# A helical minibinder against a CinA family protein

The target is a CinA family protein from Chitinophagaceae, and the sequence shown may be one domain of it. The site is a mostly helical surface that mixes nonpolar side chains with polar and charged ones.

Target sequence: MHPIVKQENNMNQFSDSVLQDIGSLLLSKQETISVAESVTSGLLQFGISCIKDASKFFQGGITAYNIAQKYAHLKVEPIHALEVNCVSQKVATEMSLEVCERFKSDWGVAVTGYASPVPESDNKTFAYFSISVHGKLVEAGQLNSSKENPADVQHDFAAAIFERLRSTIIAHKSEKV

Starting binder, 63 residues: GLTPEQEAAVQRSVAEALARFKAIVEHELGVPGLSRPQKRDVEAMLERAYEDMLESARRRALQ

Folding the sequences together gives this model.
């Protein structure tokens, strides 16, 4: 028997232990989660959907890929969004708060950024993420990647967000009102 | 509240932002090619955006 030879062949695979920990934490708290994506294009939704028993805590998510859609579906305020091409900590935070309201979830996770160098990003890749719970921002930050391939950059962003989500849920005391 | 001068500045900045936002929305959604009901939905969205922009700009000016 050679179980170690068995390859978990999943290009851009996320850490299973991180993902399953997130699921166990949410189930134990009897809390739900939704996600609002831009740059990660569904990778957060996909990763969460791969968690055991995801249907018990995952309310769903949305990818909003331009300012019109971010306003229409996530109520991202356009004055600031116009100034920053929808890429800022504030935009990510607005997305995370509204996705909770839209999906009636306890937790909301959001990300907006650049996975390809473009003039608007000064030819750099980076993203902002936010994690909100019960109407309050509880974790936020900027993400970077040294990868060249845009899909690998997107994967790095999503993977980092899952790491931060796990630690944030562990640290957070549930305060249902 | 705002002084008359602050309100005027808010009105000018919001008008400029709305014009920019409207132009982008019309391009992104291909508004000339939309059906009449879809155009009405976009117009309603732009009216809501105007009110949201005013509220945000006024709040910022009071800080």
């Amino acid at each position: 028997m050679h179980p170690i030879v068995k390859q978990e062949n999943n290009m851009n695979q996320f850490s299973d232990s991180v993902l399953q920990d997130i699921g166990s934490l949410l189930l134990s708290k009897q809390e739900t989660i939704s996600v609002a994506e831009s740059v990660t294009s569904g990778l957060l939704q996909f990763g969460i959907s791969c968690i055991k028993d995801a249907s018990k805590f995952f309310q769903g998510g949305i990818t909003a890929y331009n300012i019109a859609q971010k306003y229409a579906h996530l109520k991202v305020e356009p004055i600031h969004a116009l100034e920053v091409n929808c890429v800022s900590q504030k935009v990510a935070t607005e997305m995370s708060l509204e996705v909770c309201e839209r999906f009636k979830s306890d937790w909301g996770v959001a990300v907006t950024g650049y996975a390809s160098p473009v003039p608007e990003s000064d030819n750099k890749t980076f993203a902002y993420f936010s994690i909100s719970v019960h109407g309050k921002l509880v974790e936020a930050g900027q993400l970077n990647s040294s990868k060249e391939n845009p899909a690998d950059v997107q994967h790095d962003f999503a993977a980092a967000i899952f790491e931060r989500l796990r630690s944030t849920i562990i640290a957070h005391k549930s305060e249902k009102v | 509240g705002l002084t008359p001068e602050q309100e005027a500045a808010v009105q000018r900045s919001v008008a400029e932002a709305l014009a920019r936002f409207k132009a982008i929305v019309e391009h992104e959604l291909g508004v000339p090619g939309l059906s009449r009901p879809q155009k009405r939905d976009v117009e309603a969205m732009l009216e809501r955006a105007y009110e949201d922009m005013l509220e945000s700009a006024r709040r910022r000016a009071l800080q």

All rankings here are computed from the interfaces of predicted structures, so neither structures nor outcomes are measured.

The binder presents two helices. On helix 1, Phe21 rests against target Ile67, Tyr71 and Pro78, while Val25, Glu28 and Leu29 gather around target Ala68. Helix 2 runs past target Tyr71 and Ala72 to Glu77, Pro78 and Ile79. Each design is made from, and compared with, the best one so far, called the baseline.

## Design 1: A17Y

A17Y ranks far lower than the starting baseline. Ala17, on binder helix 1, only grazes target Ile79 and Leu82, and with tyrosine in its place the binder can no longer be positioned with confidence. There are thus no reliable new contacts to read, but a rigid aromatic ring may be too bulky for this gap.

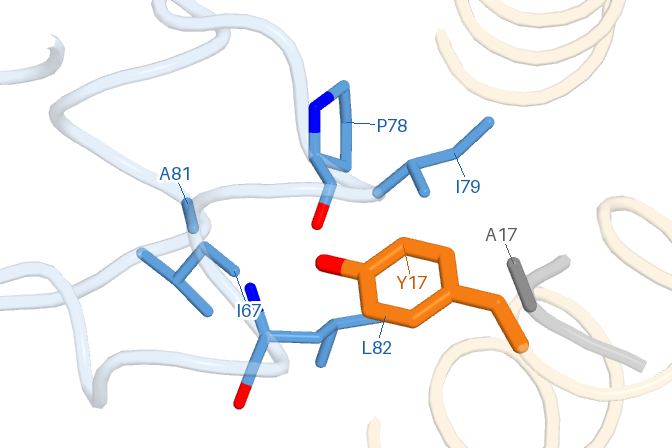
A17Y laid onto the earlier design's pose, with the old side chain in gray, the new one in orange, and target Ile67, Pro78, Ile79, Ala81 and Leu82 in blue. Here and below, any dashes link polar atoms that lie close in one sampled model; the discussion ignores those that don't recur across predictions.

## Design 2: A49Y

With A49Y, the design ranks far lower. Ala49, on binder helix 2, lies against target Tyr71 and hydrogen-bonds to it through the backbone. Tyr49 reaches target Tyr71, Pro78 and Ile79 and hydrogen-bonds to Glu77, but the backbone bond disappears and the binder shifts. Binder Phe21 leaves target Ile67 and Tyr71 for Ile79 and Leu82. The ring probably wins its contacts by disrupting a closer fit.

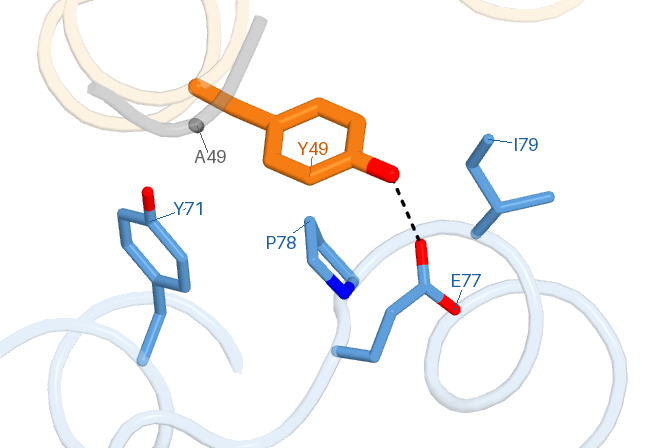
A49Y beside target Tyr71, Glu77, Pro78 and Ile79.

## Design 3: A57Y

A57Y lowers the ranking. On binder helix 2, Ala57 scarcely reaches target Ile79. Tyrosine makes fuller contact with it, while neighboring binder Ser56 loses its contact with target Glu77. That exchange may cost more than the added nonpolar contact returns.

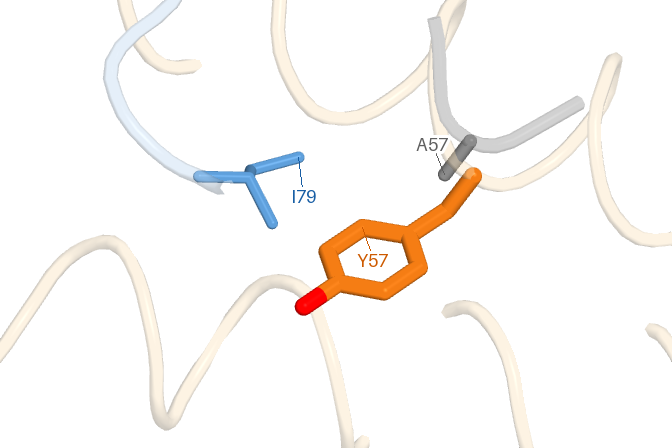
A57Y next to target Ile79.

## Design 4: M45F

The M45F design ranks far below the baseline. Both side chains, on binder helix 2, lie against target Tyr71 and Ala72. The difference appears around target Ala68: binder Val25 and Leu29 lose contact with it, and binder Glu28 loses its hydrogen bond to that backbone. New contacts from binder Phe21 and Asp52 do not compensate. Flexible methionine plausibly fits where a stiff ring disturbs the neighboring helix.

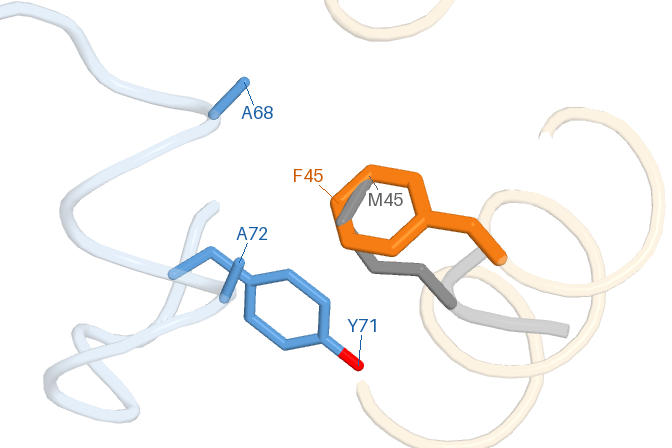
M45F with target Ala68, Tyr71 and Ala72.

## Design 5: A49T

A49T ranks far lower, leaving the starting sequence as the baseline. The close contact between binder Ala49 and target Tyr71 gives way to a complex too uncertain to interpret. Threonine is much smaller than tyrosine, but it branches right beside the backbone. Together, the two substitutions suggest that there is room for little more than a methyl group.

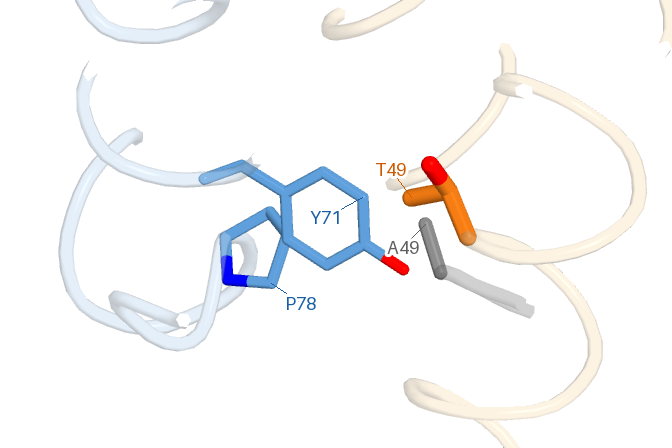
A49T near target Tyr71 and Pro78.

## Design 6: A17L

A17L ranks higher and becomes the baseline. Where alanine only brushes the target, binder Leu17 settles against target Ile79, although binder Arg20 gives up its contact with target Leu82. Compare this with tyrosine at the same position: leucine seems long enough to reach the nonpolar surface, yet compact and flexible enough to fit.

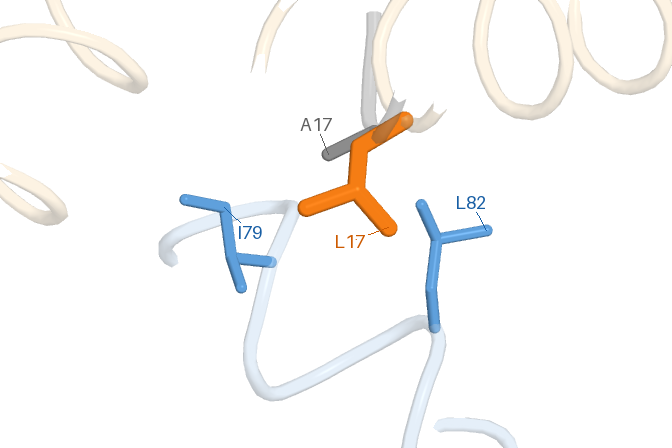
A17L alongside target Ile79 and Leu82.

## Design 7: E47R

E47R sends the ranking far lower. Glu47, on binder helix 2, has no consistent contact with the target, yet the arginine variant yields no dependable binding arrangement. The contacts do not explain this result. Reversing a charge could disturb interactions within the binder, but that is conjecture.

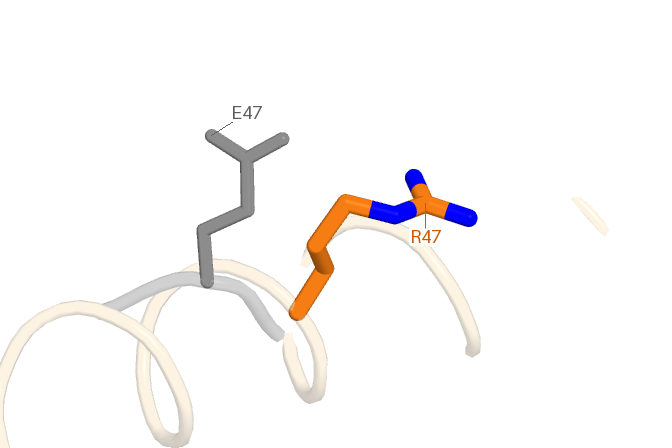
E47R, with no target residue close enough to be drawn.

## Design 8: S56V

With S56V, the design ranks higher, and the edit joins A17L in the baseline. Before the edit, Ser56 on binder helix 2 touches target Glu77 and hydrogen-bonds to it. Valine gives up the bond, keeps the contact and also reaches target Ile79. Covering that nonpolar side chain appears to be worth more than a hydrogen bond for which water can compete.

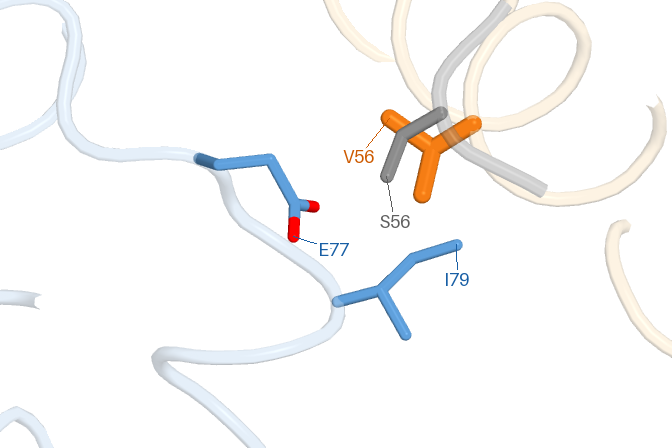
S56V beside target Glu77 and Ile79.

## Design 9: V56R

V56R ranks far lower, so valine stays. Binder Val56 sits against target Glu77 and Ile79, whereas the arginine variant has no reliable placement. Arginine could in principle pair with the glutamate, but its long, charged side chain probably suits the space beside the isoleucine poorly. A nearby opposite charge does not guarantee a salt bridge.

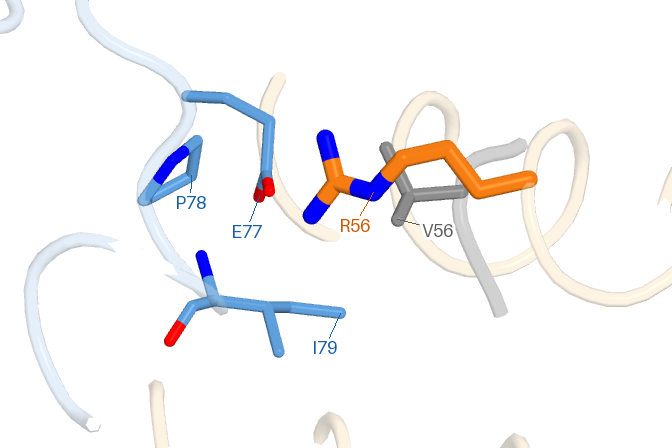
V56R laid onto the earlier design's pose, with target Glu77, Pro78 and Ile79.

## Design 10: D52R

D52R leaves the ranking about the same, and the baseline is unchanged. Asp52, on binder helix 2, hydrogen-bonds to target Tyr71, while Arg52 leans on target Glu77 instead. Either the two interactions are of similar value or neither contributes much to the predicted binding.

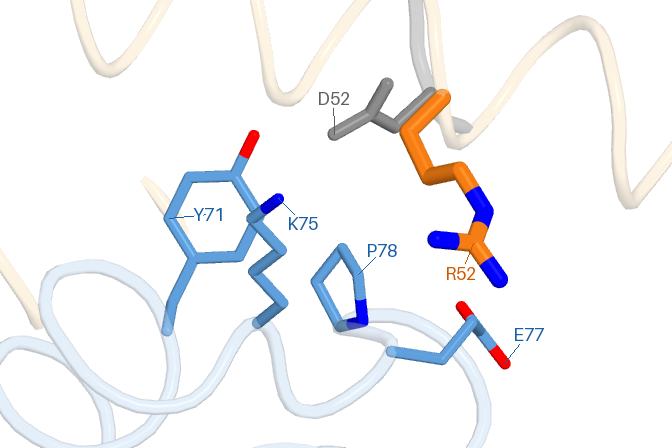
D52R among target Tyr71, Lys75, Glu77 and Pro78.

## Design 11: Q6E

The Q6E design ranks about level with the baseline and is not carried forward. Neither glutamine nor glutamate at this early position in binder helix 1 makes lasting contact with the target. A swap between similarly sized side chains away from the interface would be expected to change little.

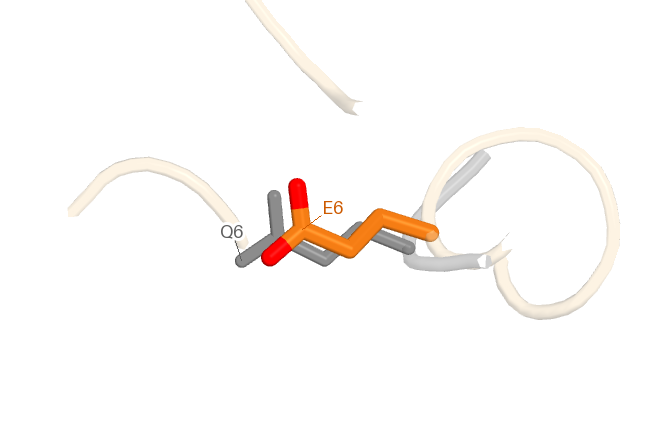
Q6E, with no target residue within drawing distance.

## Design 12: L17E/V25Q/E28Q

L17E/V25Q/E28Q ranks far lower, and none of its edits is kept. In the baseline, binder Leu17 covers target Ile79, binder Val25 meets target Ala68, and binder Glu28 touches target Asn66 while hydrogen-bonding to the Ala68 backbone. The variant cannot be placed with confidence. Two nonpolar side chains on helix 1 become charged or polar, and a hydrogen-bond acceptor loses its charge. Any of these could hurt, and this design cannot separate them.

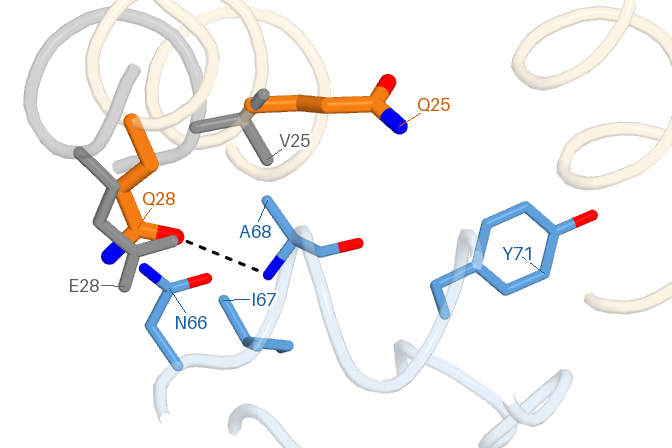
E28Q and V25Q with target Asn66, Ile67, Ala68 and Tyr71.

## Design 13: L18F/F21W/D52R

L18F/F21W/D52R ranks higher, and all three edits enter the baseline. Binder Trp21 keeps the phenylalanine's contacts with target Ile67, Tyr71 and Pro78 and extends to Leu82. Binder Glu28 also gains a hydrogen bond to the backbone of target Ile67. Binder position 18 makes no regular target contact before or after, and Arg52 trades the aspartate's bond to target Tyr71 for a glancing approach to Glu77 and Pro78.

The larger tryptophan ring is an appealing explanation, especially as D52R alone changes little. However, no design isolates F21W or L18F, so the gain belongs to the combination.

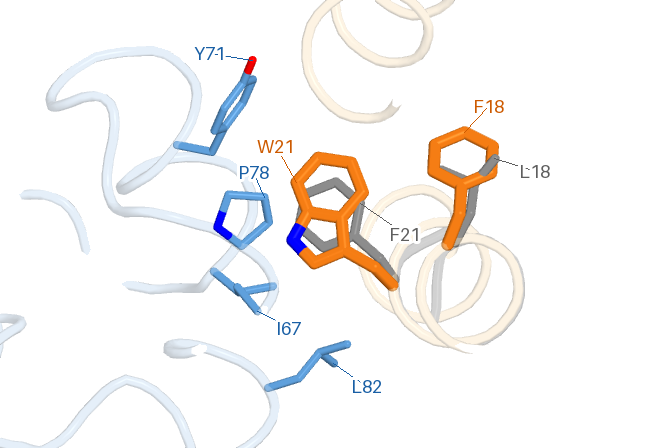
F21W and L18F with target Ile67, Tyr71, Pro78 and Leu82.

## Design 14: R48K

R48K makes no real difference to the ranking, and arginine is retained. In this baseline, Arg48 on binder helix 2 only skims target Tyr71, and lysine does likewise. The edit preserves both the positive charge and the marginal contact, which probably explains why it is tolerated.

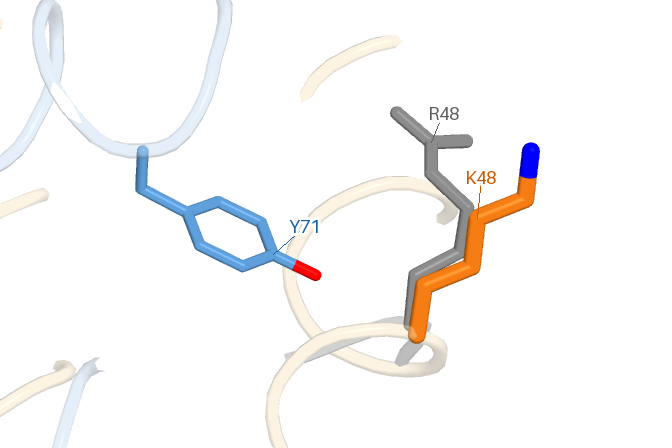
R48K next to target Tyr71.

## Design 15: E28S

With E28S, the design ranks far lower. Binder Glu28 lies against target Asn66 and Ala68 and hydrogen-bonds to the backbones of Ile67 and Ala68. Serine makes neither bond and hardly reaches this surface. Backbone NH groups at the start of a helix often lack partners and suit a carboxylate well, so glutamate's length and charge are both likely to matter.

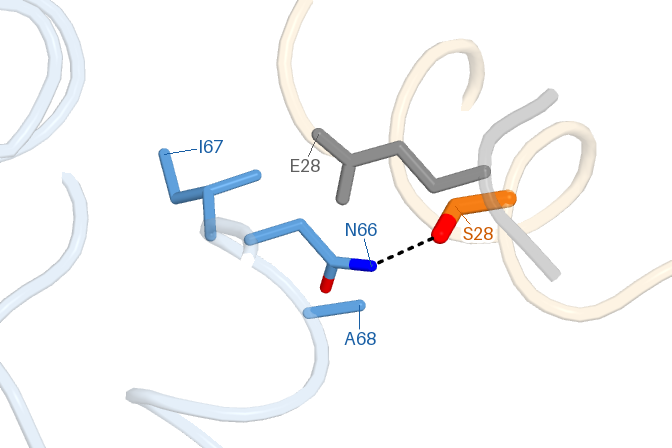
E28S near target Asn66, Ile67 and Ala68.

## Design 16: W21F/V56S/R60E

W21F/V56S/R60E ranks lower, and the baseline stands. Returning to phenylalanine at binder position 21 gives up target Leu82, and returning to serine at 56 gives up target Ile79. Binder Arg60 forms a salt bridge with target Glu83, though it sits near the like charge of target Lys90; Glu60 engages neither. Elsewhere, binder Glu28 loses its bond to target Ile67, while binder Arg52 gains contact with target Glu77. Design 8 suggests that losing valine contributes, but each edit's share is unknown.

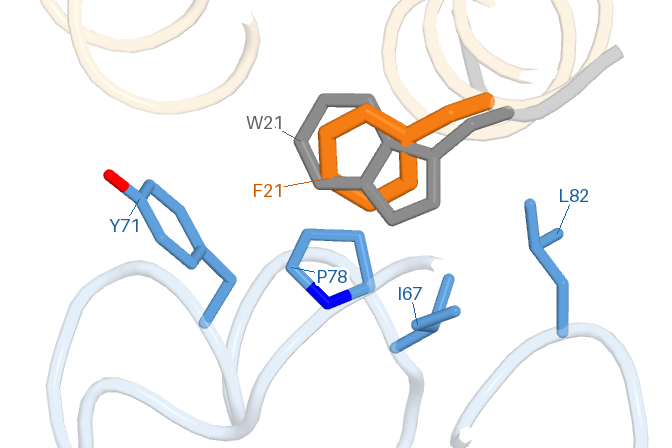
W21F among target Ile67, Tyr71, Pro78 and Leu82.

## Design 17: L17K

L17K ranks lower than the baseline and is dropped. Binder Leu17 now rests on both Ile79 and Leu82 of the target. Lysine keeps the Ile79 contact and forms a salt bridge with target Glu83, but loses Leu82. The ion pair apparently does not repay the loss of leucine's branched, nonpolar fit.

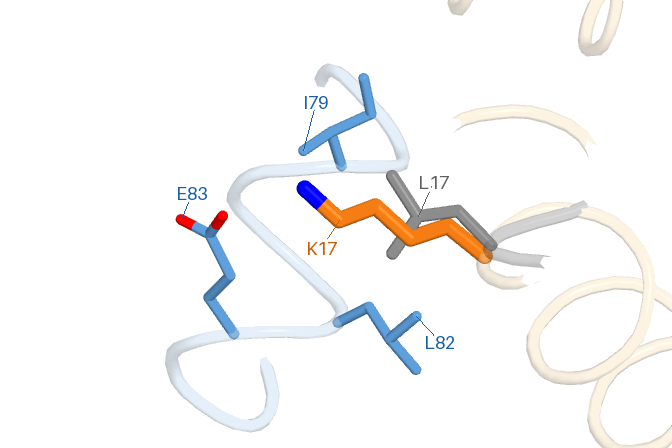
L17K beside target Ile79, Leu82 and Glu83.

## The final design

The best design overall is design 13, which carries A17L/L18F/F21W/D52R/S56V relative to the start. It ranks far higher than the starting binder, and its interface is predicted with confidence.

Final sequence: GLTPEQEAAVQRSVAELFARWKAIVEHELGVPGLSRPQKRDVEAMLERAYERMLEVARRRALQ

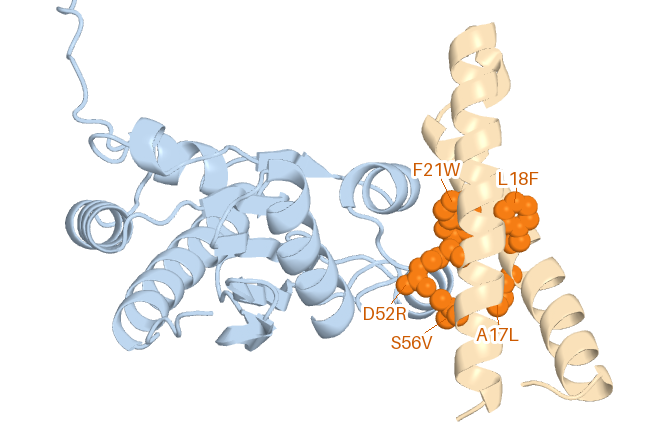
The whole final complex, with the target in pale blue, the binder in pale orange and the side chains that differ from the start as orange spheres.

## What this target wants from a binder

The predictions favor well-fitted nonpolar coverage of target Ile67, Tyr71, Pro78, Ile79 and Leu82. An aromatic ring at binder position 21 spans much of this patch, with tryptophan in the best combination. Leucine at 17 and valine at 56 each improve the ranking as single edits, and both reach target Ile79. Binder Met53 on the same patch, and Val25 and Leu29 against target Ala68, complete the modelled surface, though none is tested alone.

The predictions also favor tiny alanine at binder position 49 and flexible methionine at 45, both against target Tyr71. The clearest polar preference at the interface is glutamate at binder position 28, bonded to the target backbone at Ile67 and Ala68. The salt bridge from binder Arg60 to target Glu83 may help, but its effect is not isolated. Binder positions 6, 48 and 52 tolerate the substitutions tried.

On the binder, the predictions argue against tyrosine at 17, 49 or 57, phenylalanine at 45, even modest branching at 49, a short side chain at 28, and charge at 17 or 56. They also disfavor arginine at 47, for reasons the contacts do not reveal. An added contact, hydrogen bond or salt bridge tends not to pay when it costs the close fit already in place.